# Reading the interface of a minibinder and a bacterial hydrolase-like domain

The starting design is a 68-residue minibinder that lays a strand and a helix against its target, a bacterial KANL3/Tex30 alpha/beta hydrolase-like domain-containing protein. All structures and binding outcomes here are computed predictions, with no assay behind them.

Target sequence: MTSLAAAAEPLPRVRGIVFFGFPLHRPGTPGTDRAEHLSDVTIPMLFLQGTRDKLADLNLLQPICSKLKATLHIIDGGDHSFNVRKSADKTMDDAYDEMAEVVARWAKG

Starting binder: PPPELREPVFEARISEDDRFRLRLYRGDDGRPPFLVLRQGDADIVAFSDDPEDLLDRFFRRLARALRR

Predicted structure:
Amino acid sequence: MTSLAAAAEPLPRVRGIVFFGFPLHRPGTPGTDRAEHLSDVTIPMLFLQGTRDKLADLNLLQPICSKLKATLHIIDGGDHSFNVRKSADKTMDDAYDEMAEVVARWAKG
Amino acid sequence: PPPELREPVFEARISEDDRFRLRLYRGDDGRPPFLVLRQGDADIVAFSDDPEDLLDRFFRRLARALRR
Repeated sequence: MTSLAAAAEPLPRVRGIVFFGFPLHRPGTPGTDRAEHLSDVTIPMLFLQGTRDKLADLNLLQPICSKLKATLHIIDGGDHSFNVRKSADKTMDDAYDEMAEVVARWAKG
Repeated sequence: PPPELREPVFEARISEDDRFRLRLYRGDDGRPPFLVLRQGDADIVAFSDDPEDLLDRFFRRLARALRR
């Protein structure tokens, strides 16, 4: 995923990148090495990330996005596939509606 | 090759005035497929672990959101 993002940026028509769940690290093994190449990306980036995503500790991802001046939108209750527990006030359909609104606003901006 | 030089596996208009198109491209050399939101000559590339599932769940919602 990270190498595809780096490869896509030099292309003359690409103006932005959206990550639907950036795989920052393996579960249980926090780290930031997989994000090192993102400093070479010069076009806007949008990260859509769930609070229950085991592949990306938000305490690690938030500062990365801030340093990159990337947009981070957090999906409360979402896992890596943006599934939401039944006991939450939000459903999977609500999560996808939220992401679509965010992407639409970001694409138009 | 760049997405604008390849034939997409799937393409659909997602706005009434043809401003936005959503494309699914086959990955090269064992790479996974990926989605592109095209507006005129400009592309937004979207990465997901399952871009075909994302397309199925996301396409109509994105089209609706872009109409607003």

The binder's fourth strand pairs backbone to backbone with the target from Arg13 to Phe20. Its helix covers target Phe20 and follows the target helix from Met92 to Lys108. Each variant edits the binder and is compared with the reference, the best design so far.

## The helix and its flanks

What follows from Phe58Tyr with Arg64Pro? In the binder helix, Phe58 nestles against target Phe20, Met99, Ala100 and Val103, while Arg64 forms a salt bridge with target Asp97.

Result: Predicted affinity is lower. Tyr58 keeps the same neighbours, but the bridge disappears and binder Leu62 leaves target Val103 and Ala104. Proline may distort the helix, and the tyrosine hydroxyl may suit this nonpolar patch poorly.

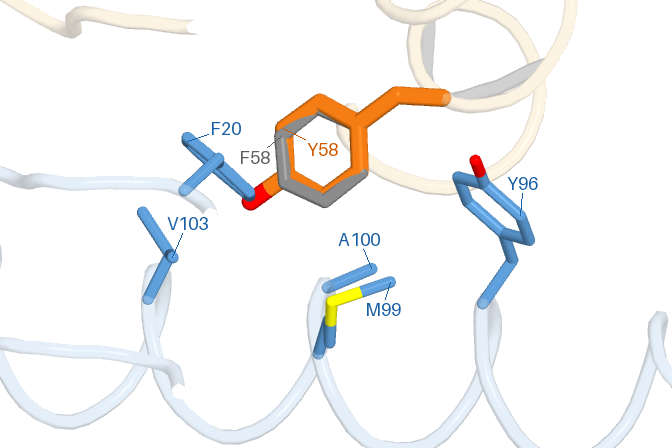
Phe58Tyr near target Phe20, Met99 and Val103, with the old side chain gray, the new one orange and target residues blue. In every panel, a dashed line is a polar contact in that particular model; the description keeps to bonds found in a majority of the models.

How do Glu4Arg and Leu66Gln fare? Binder loop residue Glu4 grazes target Pro12 and Arg13. At the helix end, Leu66 touches target Ala104 and Lys108, its backbone hydrogen-bonding to the latter.

Result: The modelled interaction gets much weaker. Arg4 has no lasting partner, and Gln66 retains only target Ala104. Lost hydrophobic cover is a plausible cause.

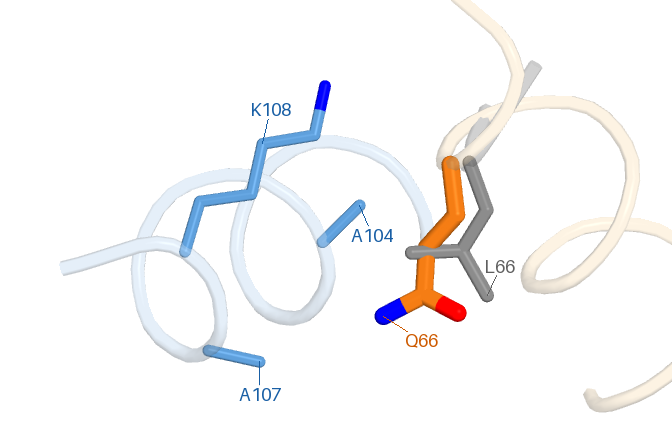
Leu66Gln beside target Ala104, Ala107 and Lys108.

What about Arg31Val, Ser48Met, Leu62Phe and Ala65Trp? In the binder's loops, Arg31 has no regular contact and Ser48 skims target Met1 and Phe20. In its helix, Leu62 meets target Val103 and Ala104, and Ala65 meets target Ala100 and Glu101.

Result: This variant comes out far behind in the prediction. Trp65 adds hydrogen bonds to target Asp97 and Lys108, but binder Arg61 loses its bridge to that aspartate. The large rings may crowd the facing helices.

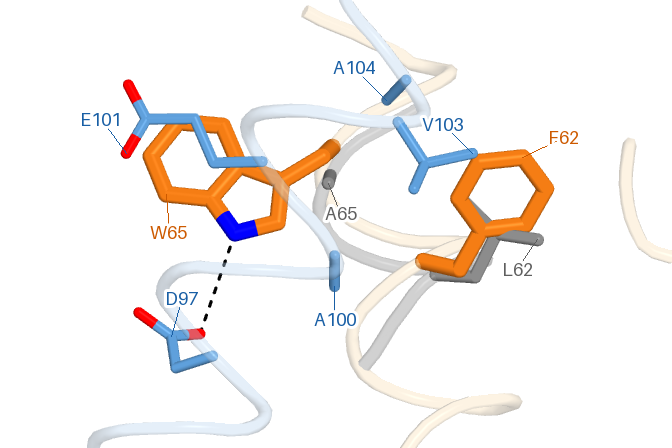
Ala65Trp and Leu62Phe against target Asp97, Ala100, Glu101, Val103 and Ala104.

Do Glu4Gln and Arg68Lys matter? Binder Glu4 only brushes the target, while terminal Arg68 forms a salt bridge with target Glu101.

Result: Predicted affinity is about the same, and the reference stays. Gln4 holds no contact and Lys68 merely grazes target Lys108, so the terminal bridge appears dispensable.

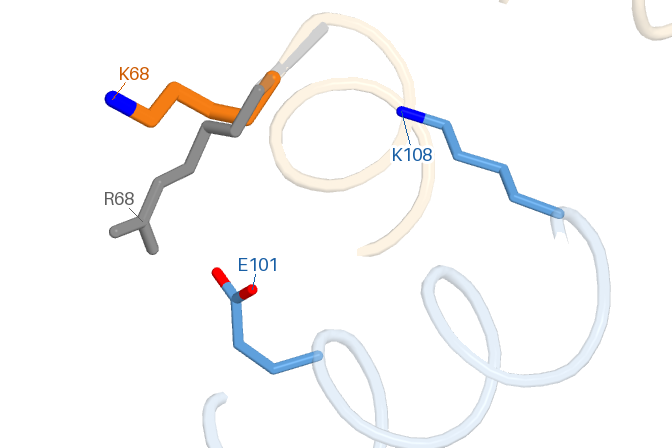
Arg68Lys with target Glu101 and Lys108.

Where do Pro3Thr, Gln39Ala, Asp53Glu and Phe58Lys lead? Binder loop residue Pro3 rests on target Leu11, and third-strand Gln39 hydrogen-bonds to target Arg15. In the helix, Asp53 skims target Tyr96 and Phe58 fills the nonpolar patch.

Result: The variant underperforms heavily in silico. Thr3 and Ala39 lose contact, while Lys58 lies against target Phe20, Phe82 and Tyr96. Placing a charge in such hydrophobic surroundings is probably costly.

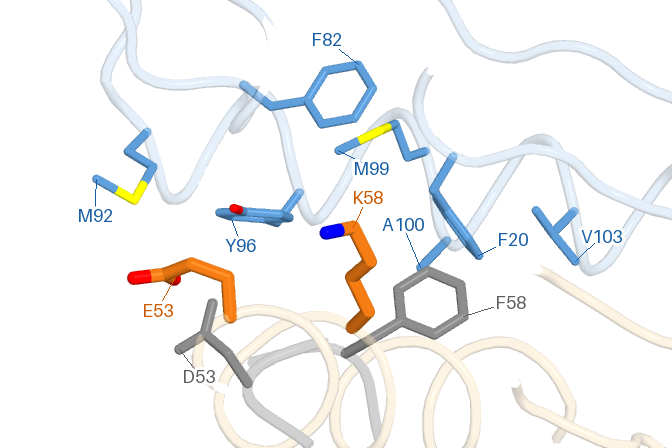
Phe58Lys and Asp53Glu among target Phe20, Phe82, Tyr96 and Met99.

What comes of Pro2Asn, Phe20Val, Leu62Phe and Arg68Val? Binder Pro2 touches target Leu11, and the binder's own Phe20, in its second strand, brushes target Ala107 and Lys108. Leu62 and Arg68 contact the target helix.

Result: Predicted affinity is far lower. The binder cannot be placed reliably, so contacts offer no explanation.

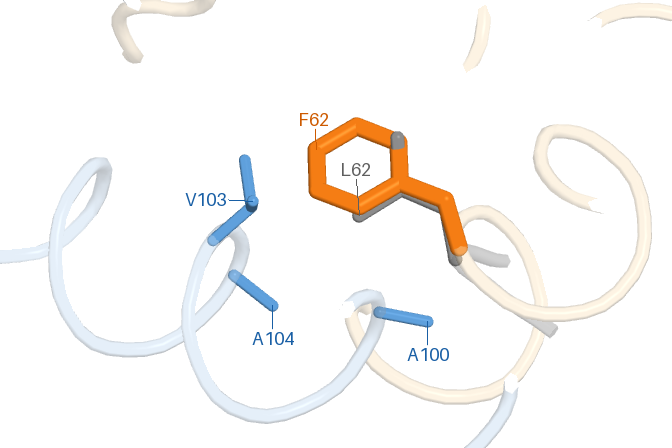
Leu62Phe with target Ala100, Val103 and Ala104.

## The paired strand and the neighbouring helix

How does the prediction respond to Glu4Ala, Phe20Leu, Asp43Pro and Ala65Leu? Binder Glu4 and Phe20 are peripheral, and Ala65 faces the target helix. Strand residue Asp43 touches target Val14 and shares backbone hydrogen bonds with target Arg13 and Arg15.

Result: The modelled interaction is much weaker, with no dependable arrangement of the complex. Proline lacks the amide hydrogen used in strand pairing, making it a suspect, though the edits are not separated.

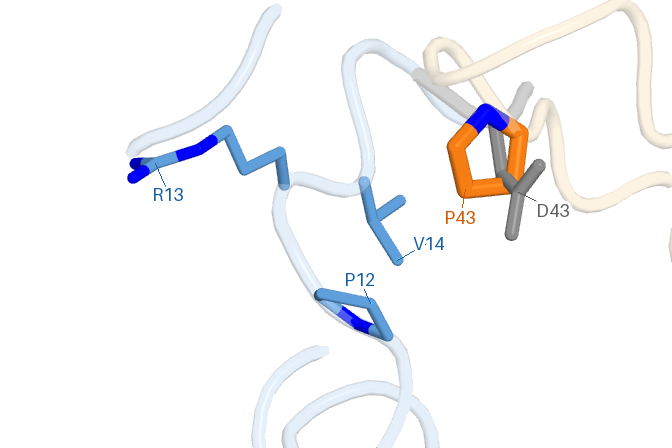
Asp43Pro alongside target Pro12, Arg13 and Val14.

What if Asp43Leu accompanies Val45Ala? Both original strand residues lean on target Val14, and the backbone of Val45 pairs with target Gly16 and Val18.

Result: The pair comes out behind in the prediction. Backbone pairing survives and Leu43 adds contact with target Arg13, but Ala45 no longer reaches target Val14. Valine's bulk and preference for strands may both be missed.

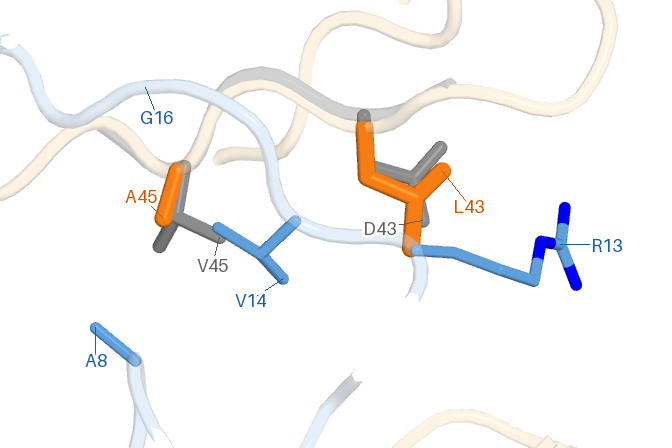
Asp43Leu and Val45Ala near target Arg13, Val14 and Gly16.

How do Gln39Glu and Ala65Leu compare with the reference? Binder Gln39 hydrogen-bonds to target Arg15, and Ala65 sits against target Ala100 and Glu101.

Result: Predicted affinity drops sharply, although Glu39 forms a salt bridge with target Arg15 and Leu65 also reaches target Ala104. The backbone bond to target Lys108 passes from binder Leu66 to Leu65, hinting that extra bulk shifts the helix.

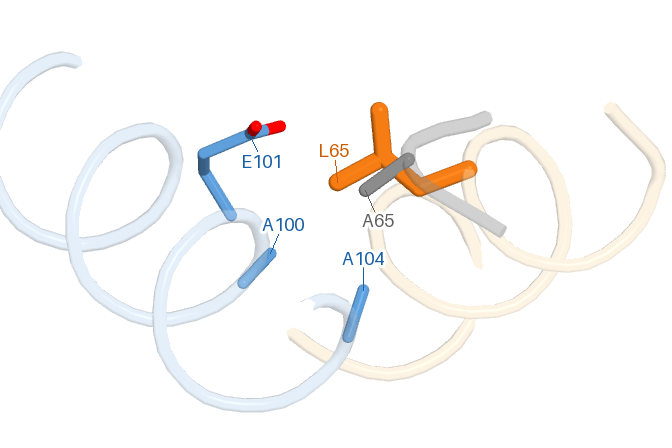
Ala65Leu facing target Ala100, Glu101 and Ala104.

What is the effect of Leu54Arg with Phe58Leu? Both original helix residues cover target Phe20, with Phe58 extending to target Met99, Ala100 and Val103.

Result: The modelled interaction gets stronger, and both edits enter the reference. Arg54 hydrogen-bonds to target Asn83, Tyr96 and the Ser81 backbone, Leu58 stays on target Phe20, and binder Asp50 now engages target Ser81. Arginine's long, polar side chain seems suited to this rim, and the smaller leucine may let the helix settle.

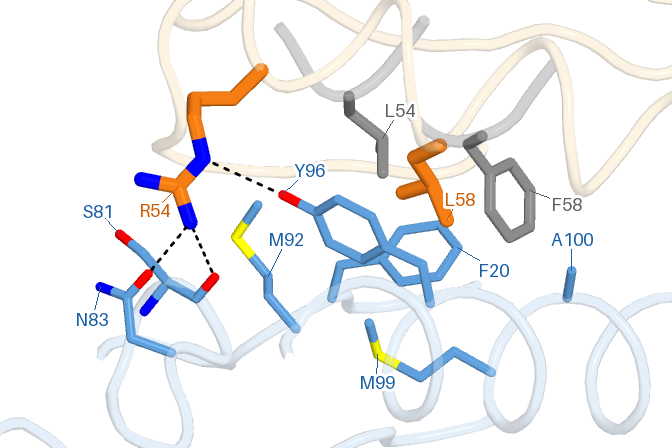
Phe58Leu and Leu54Arg with target Phe20, Ser81, Asn83 and Tyr96.

What happens with Asp18Gly, Ala42Ser, Asp43Ala and Asp50Leu? In the binder's loops, Asp18 has no stable contact and Asp50 hydrogen-bonds to target Ser81. On the strand, Ala42 touches target Arg15 and Asp43 pairs with the target backbone.

Result: This variant outperforms the reference in silico and replaces it, carrying all four edits forward. Ser42 stays on target Arg15, Ala43 adds target Pro12, and Leu50 rests on target Ser81. Binder Asp41 extends the pairing at target Arg13, whose positive charge is no longer close to that of binder Arg38. Longer pairing and less repulsion may both contribute, but no single edit can be credited.

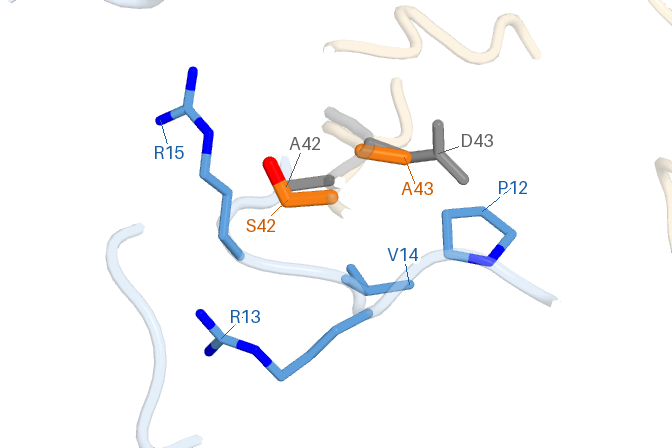
Asp43Ala and Ala42Ser along target Pro12, Arg13, Val14 and Arg15.

## The hydrophobic centre and its polar rim

How do Phe47Asn, Arg61Ala, Arg64Asn and Leu66Phe play out? Binder strand residue Phe47 lies against target Ile17 and Phe19. In the helix, Arg61 forms salt bridges with target Asp93 and Asp97, Arg64 grazes the latter, and Leu66 meets target Ala104 and Lys108.

Result: Predicted affinity is much lower. Asn47 keeps only its backbone pairing and Ala61 cannot form the bridges. These losses likely outweigh the wider contact of Phe66 with the target helix.

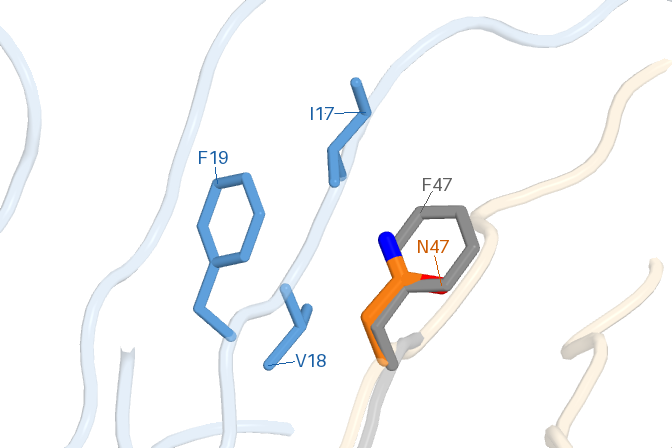
Phe47Asn beside target Ile17, Val18 and Phe19.

What do Leu50Arg and Leu58Phe bring? Binder Leu50 touches target Ser81, and Leu58 now contacts target Phe20 and Tyr96.

Result: The modelled interaction weakens. Arg50 hydrogen-bonds to target Ser81 and Phe58 regains its original neighbours, but binder Arg54 comes off target Tyr96. The ring may disturb that arginine's fit, or position 50 may prefer a nonpolar residue.

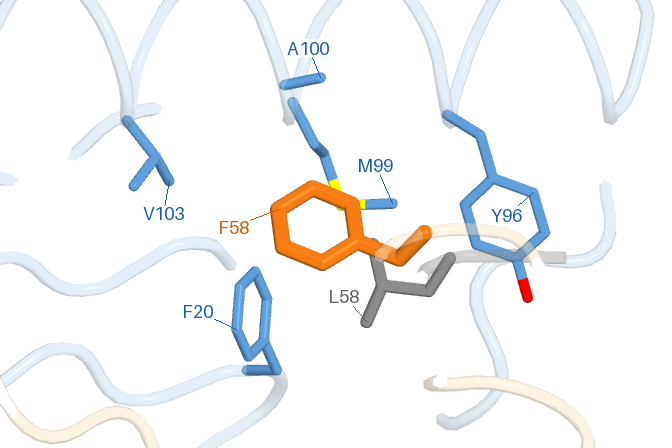
Leu58Phe among target Phe20, Tyr96, Met99 and Val103.

Where does a variant with Ser48Phe, Arg54Tyr, Leu58Ala and Leu62Tyr land? Binder Ser48 and Leu58 adjoin target Phe20, Arg54 bonds to target Ser81 and Asn83, and Leu62 meets target Ala100 and Val103.

Result: It falls far behind in the prediction. Tyr54 keeps only target Met92, and Ala58 scarcely reaches target Tyr96. Phe48 and Tyr62 both touch target Phe20, apparently without making up for the lost hydrogen bonds and leucine packing.

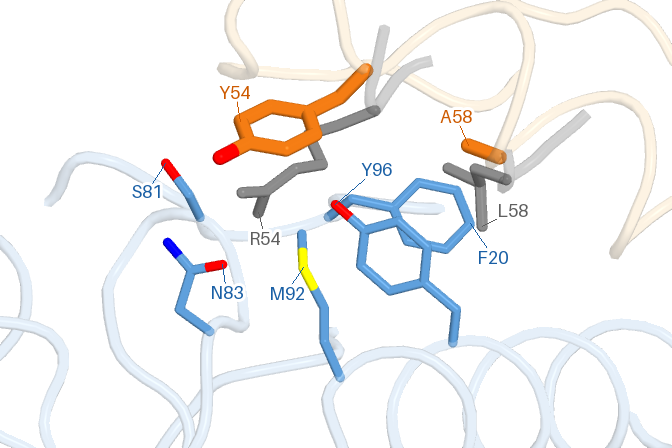
Arg54Tyr and Leu58Ala with target Phe20, Ser81, Asn83, Met92 and Tyr96.

## The strand edge and surrounding contacts

What difference do Asp41Glu and Val45Ile make? Binder loop residue Asp41 pairs with the backbone of target Arg13, and Val45 leans on target Val14 within the paired strand.

Result: The prediction is essentially level, leaving the reference in place. Both residues keep their contacts, probably because each edit preserves the original chemistry.

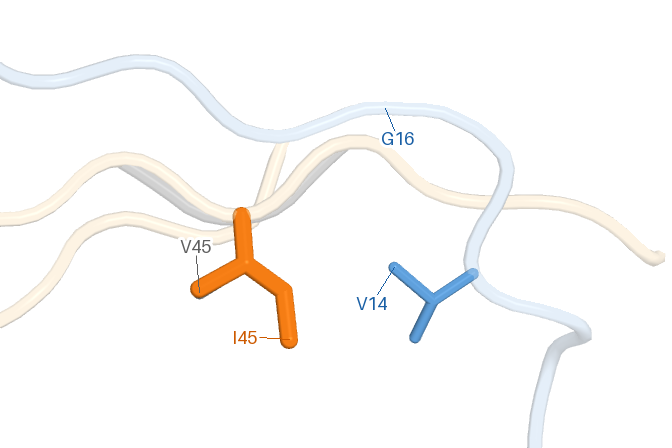
Val45Ile next to target Val14 and Gly16.

What about Glu4Trp, Ala43Arg, Arg54Asp and Leu66Phe? Binder Glu4 skims the target loop around Pro12, which Ala43 touches. Arg54 bonds to target Ser81 and Asn83, and Leu66 rests on target Ala104.

Result: The combination underperforms in silico. Arg43 and Phe66 reach additional target residues, but Asp54 touches only target Tyr96, and binder Asp41 loses its pairing. A short acid probably cannot replace arginine's reach and hydrogen-bond donors.

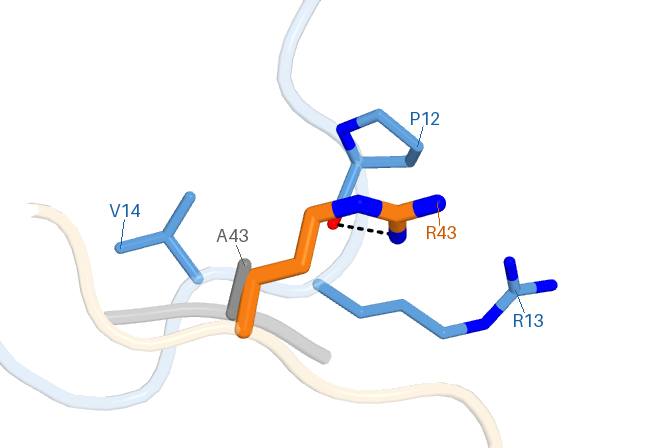
Ala43Arg near target Pro12, Arg13 and Val14.

How do Pro2Asp, Glu4Gln, Asp41Asn and Leu58Tyr fare together? Binder Pro2 sits on target Leu11, with Glu4 loosely nearby. Asp41 pairs with target Arg13, and Leu58 contacts target Phe20 and Tyr96.

Result: Predicted affinity goes down. Asp2 loses contact and Asn41 loses the pairing, while Tyr58 spreads onto target Met99 and Ala100. A loosened edge or a crowded centre could be responsible.

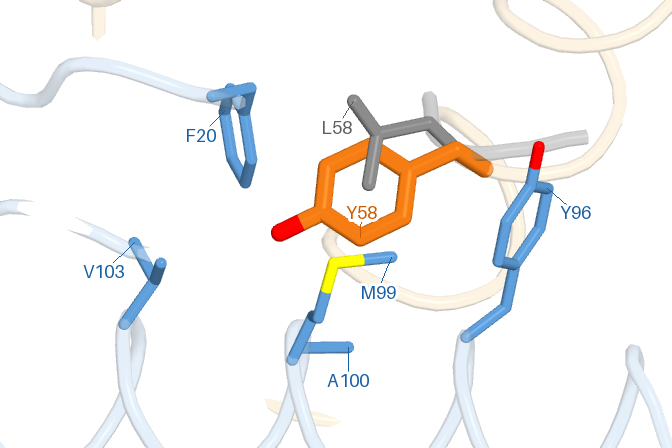
Leu58Tyr amid target Phe20, Tyr96, Met99 and Ala100.

What follows from Arg38Phe, Ile44Val, Leu50Phe and Leu62Ile? On the binder's strands, Arg38 engages target Glu9, Pro10 and Pro12, and Ile44 touches target Arg15, Gly16, Trp106 and Ala107. Leu50 meets target Ser81, and Leu62 meets target Ala100 and Val103.

Result: The modelled interaction is roughly unchanged, and the edits are not kept. Phe38 gives up the salt bridge to target Glu9, Val44 loses target Ala107, and Ile62 loses target Val103. Gains may offset this: Phe50 reaches target Phe82, and binder Pro3 and Leu5 pair with the target backbone.

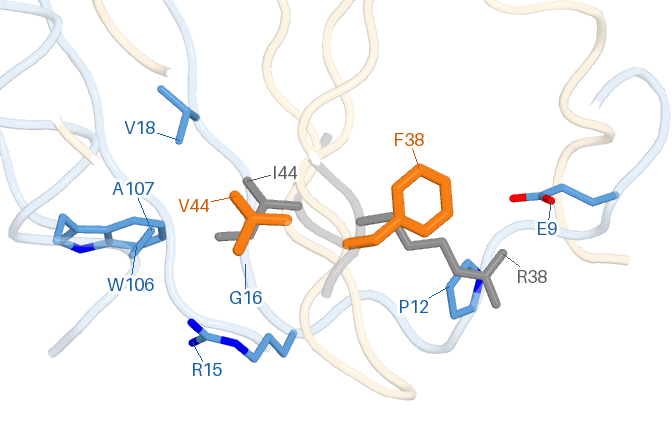
Ile44Val and Arg38Phe with target Glu9, Pro12, Trp106 and Ala107.

## The whole interface

The best design carries Asp18Gly, Ala42Ser, Asp43Ala, Asp50Leu, Leu54Arg and Phe58Leu. It comes out far ahead of the start in the prediction, with a confidently modelled interface.

Final binder: PPPELREPVFEARISEDGRFRLRLYRGDDGRPPFLVLRQGDSAIVAFSDLPEDRLDRLFRRLARALRR

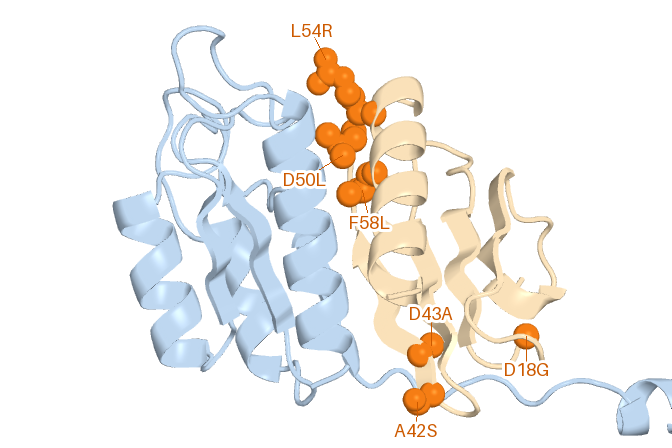
The final complex, with the target pale blue, the binder pale orange and side chains that differ from the start as orange spheres.

Because edits always come in groups, preferences at single positions are inferences. The predictions favor a binder that pairs with target Arg13 through Phe20, using a small residue at binder position 43, valine or isoleucine at 44 and 45, and phenylalanine at 47. They also favor a nonpolar residue at 50, beside target Ser81.

Along the binder helix, they favor arginine at 54 for target Ser81 and Asn83, leucine at 58 over target Phe20, and arginine at 61 for target Asp93 and Asp97. Aliphatic side chains at 62 and 66 and alanine at 65 complete that face. The predictions argue against proline in the paired strand or helix, a charge at 58, a polar residue at 47 or 66, and extra bulk where the helices meet.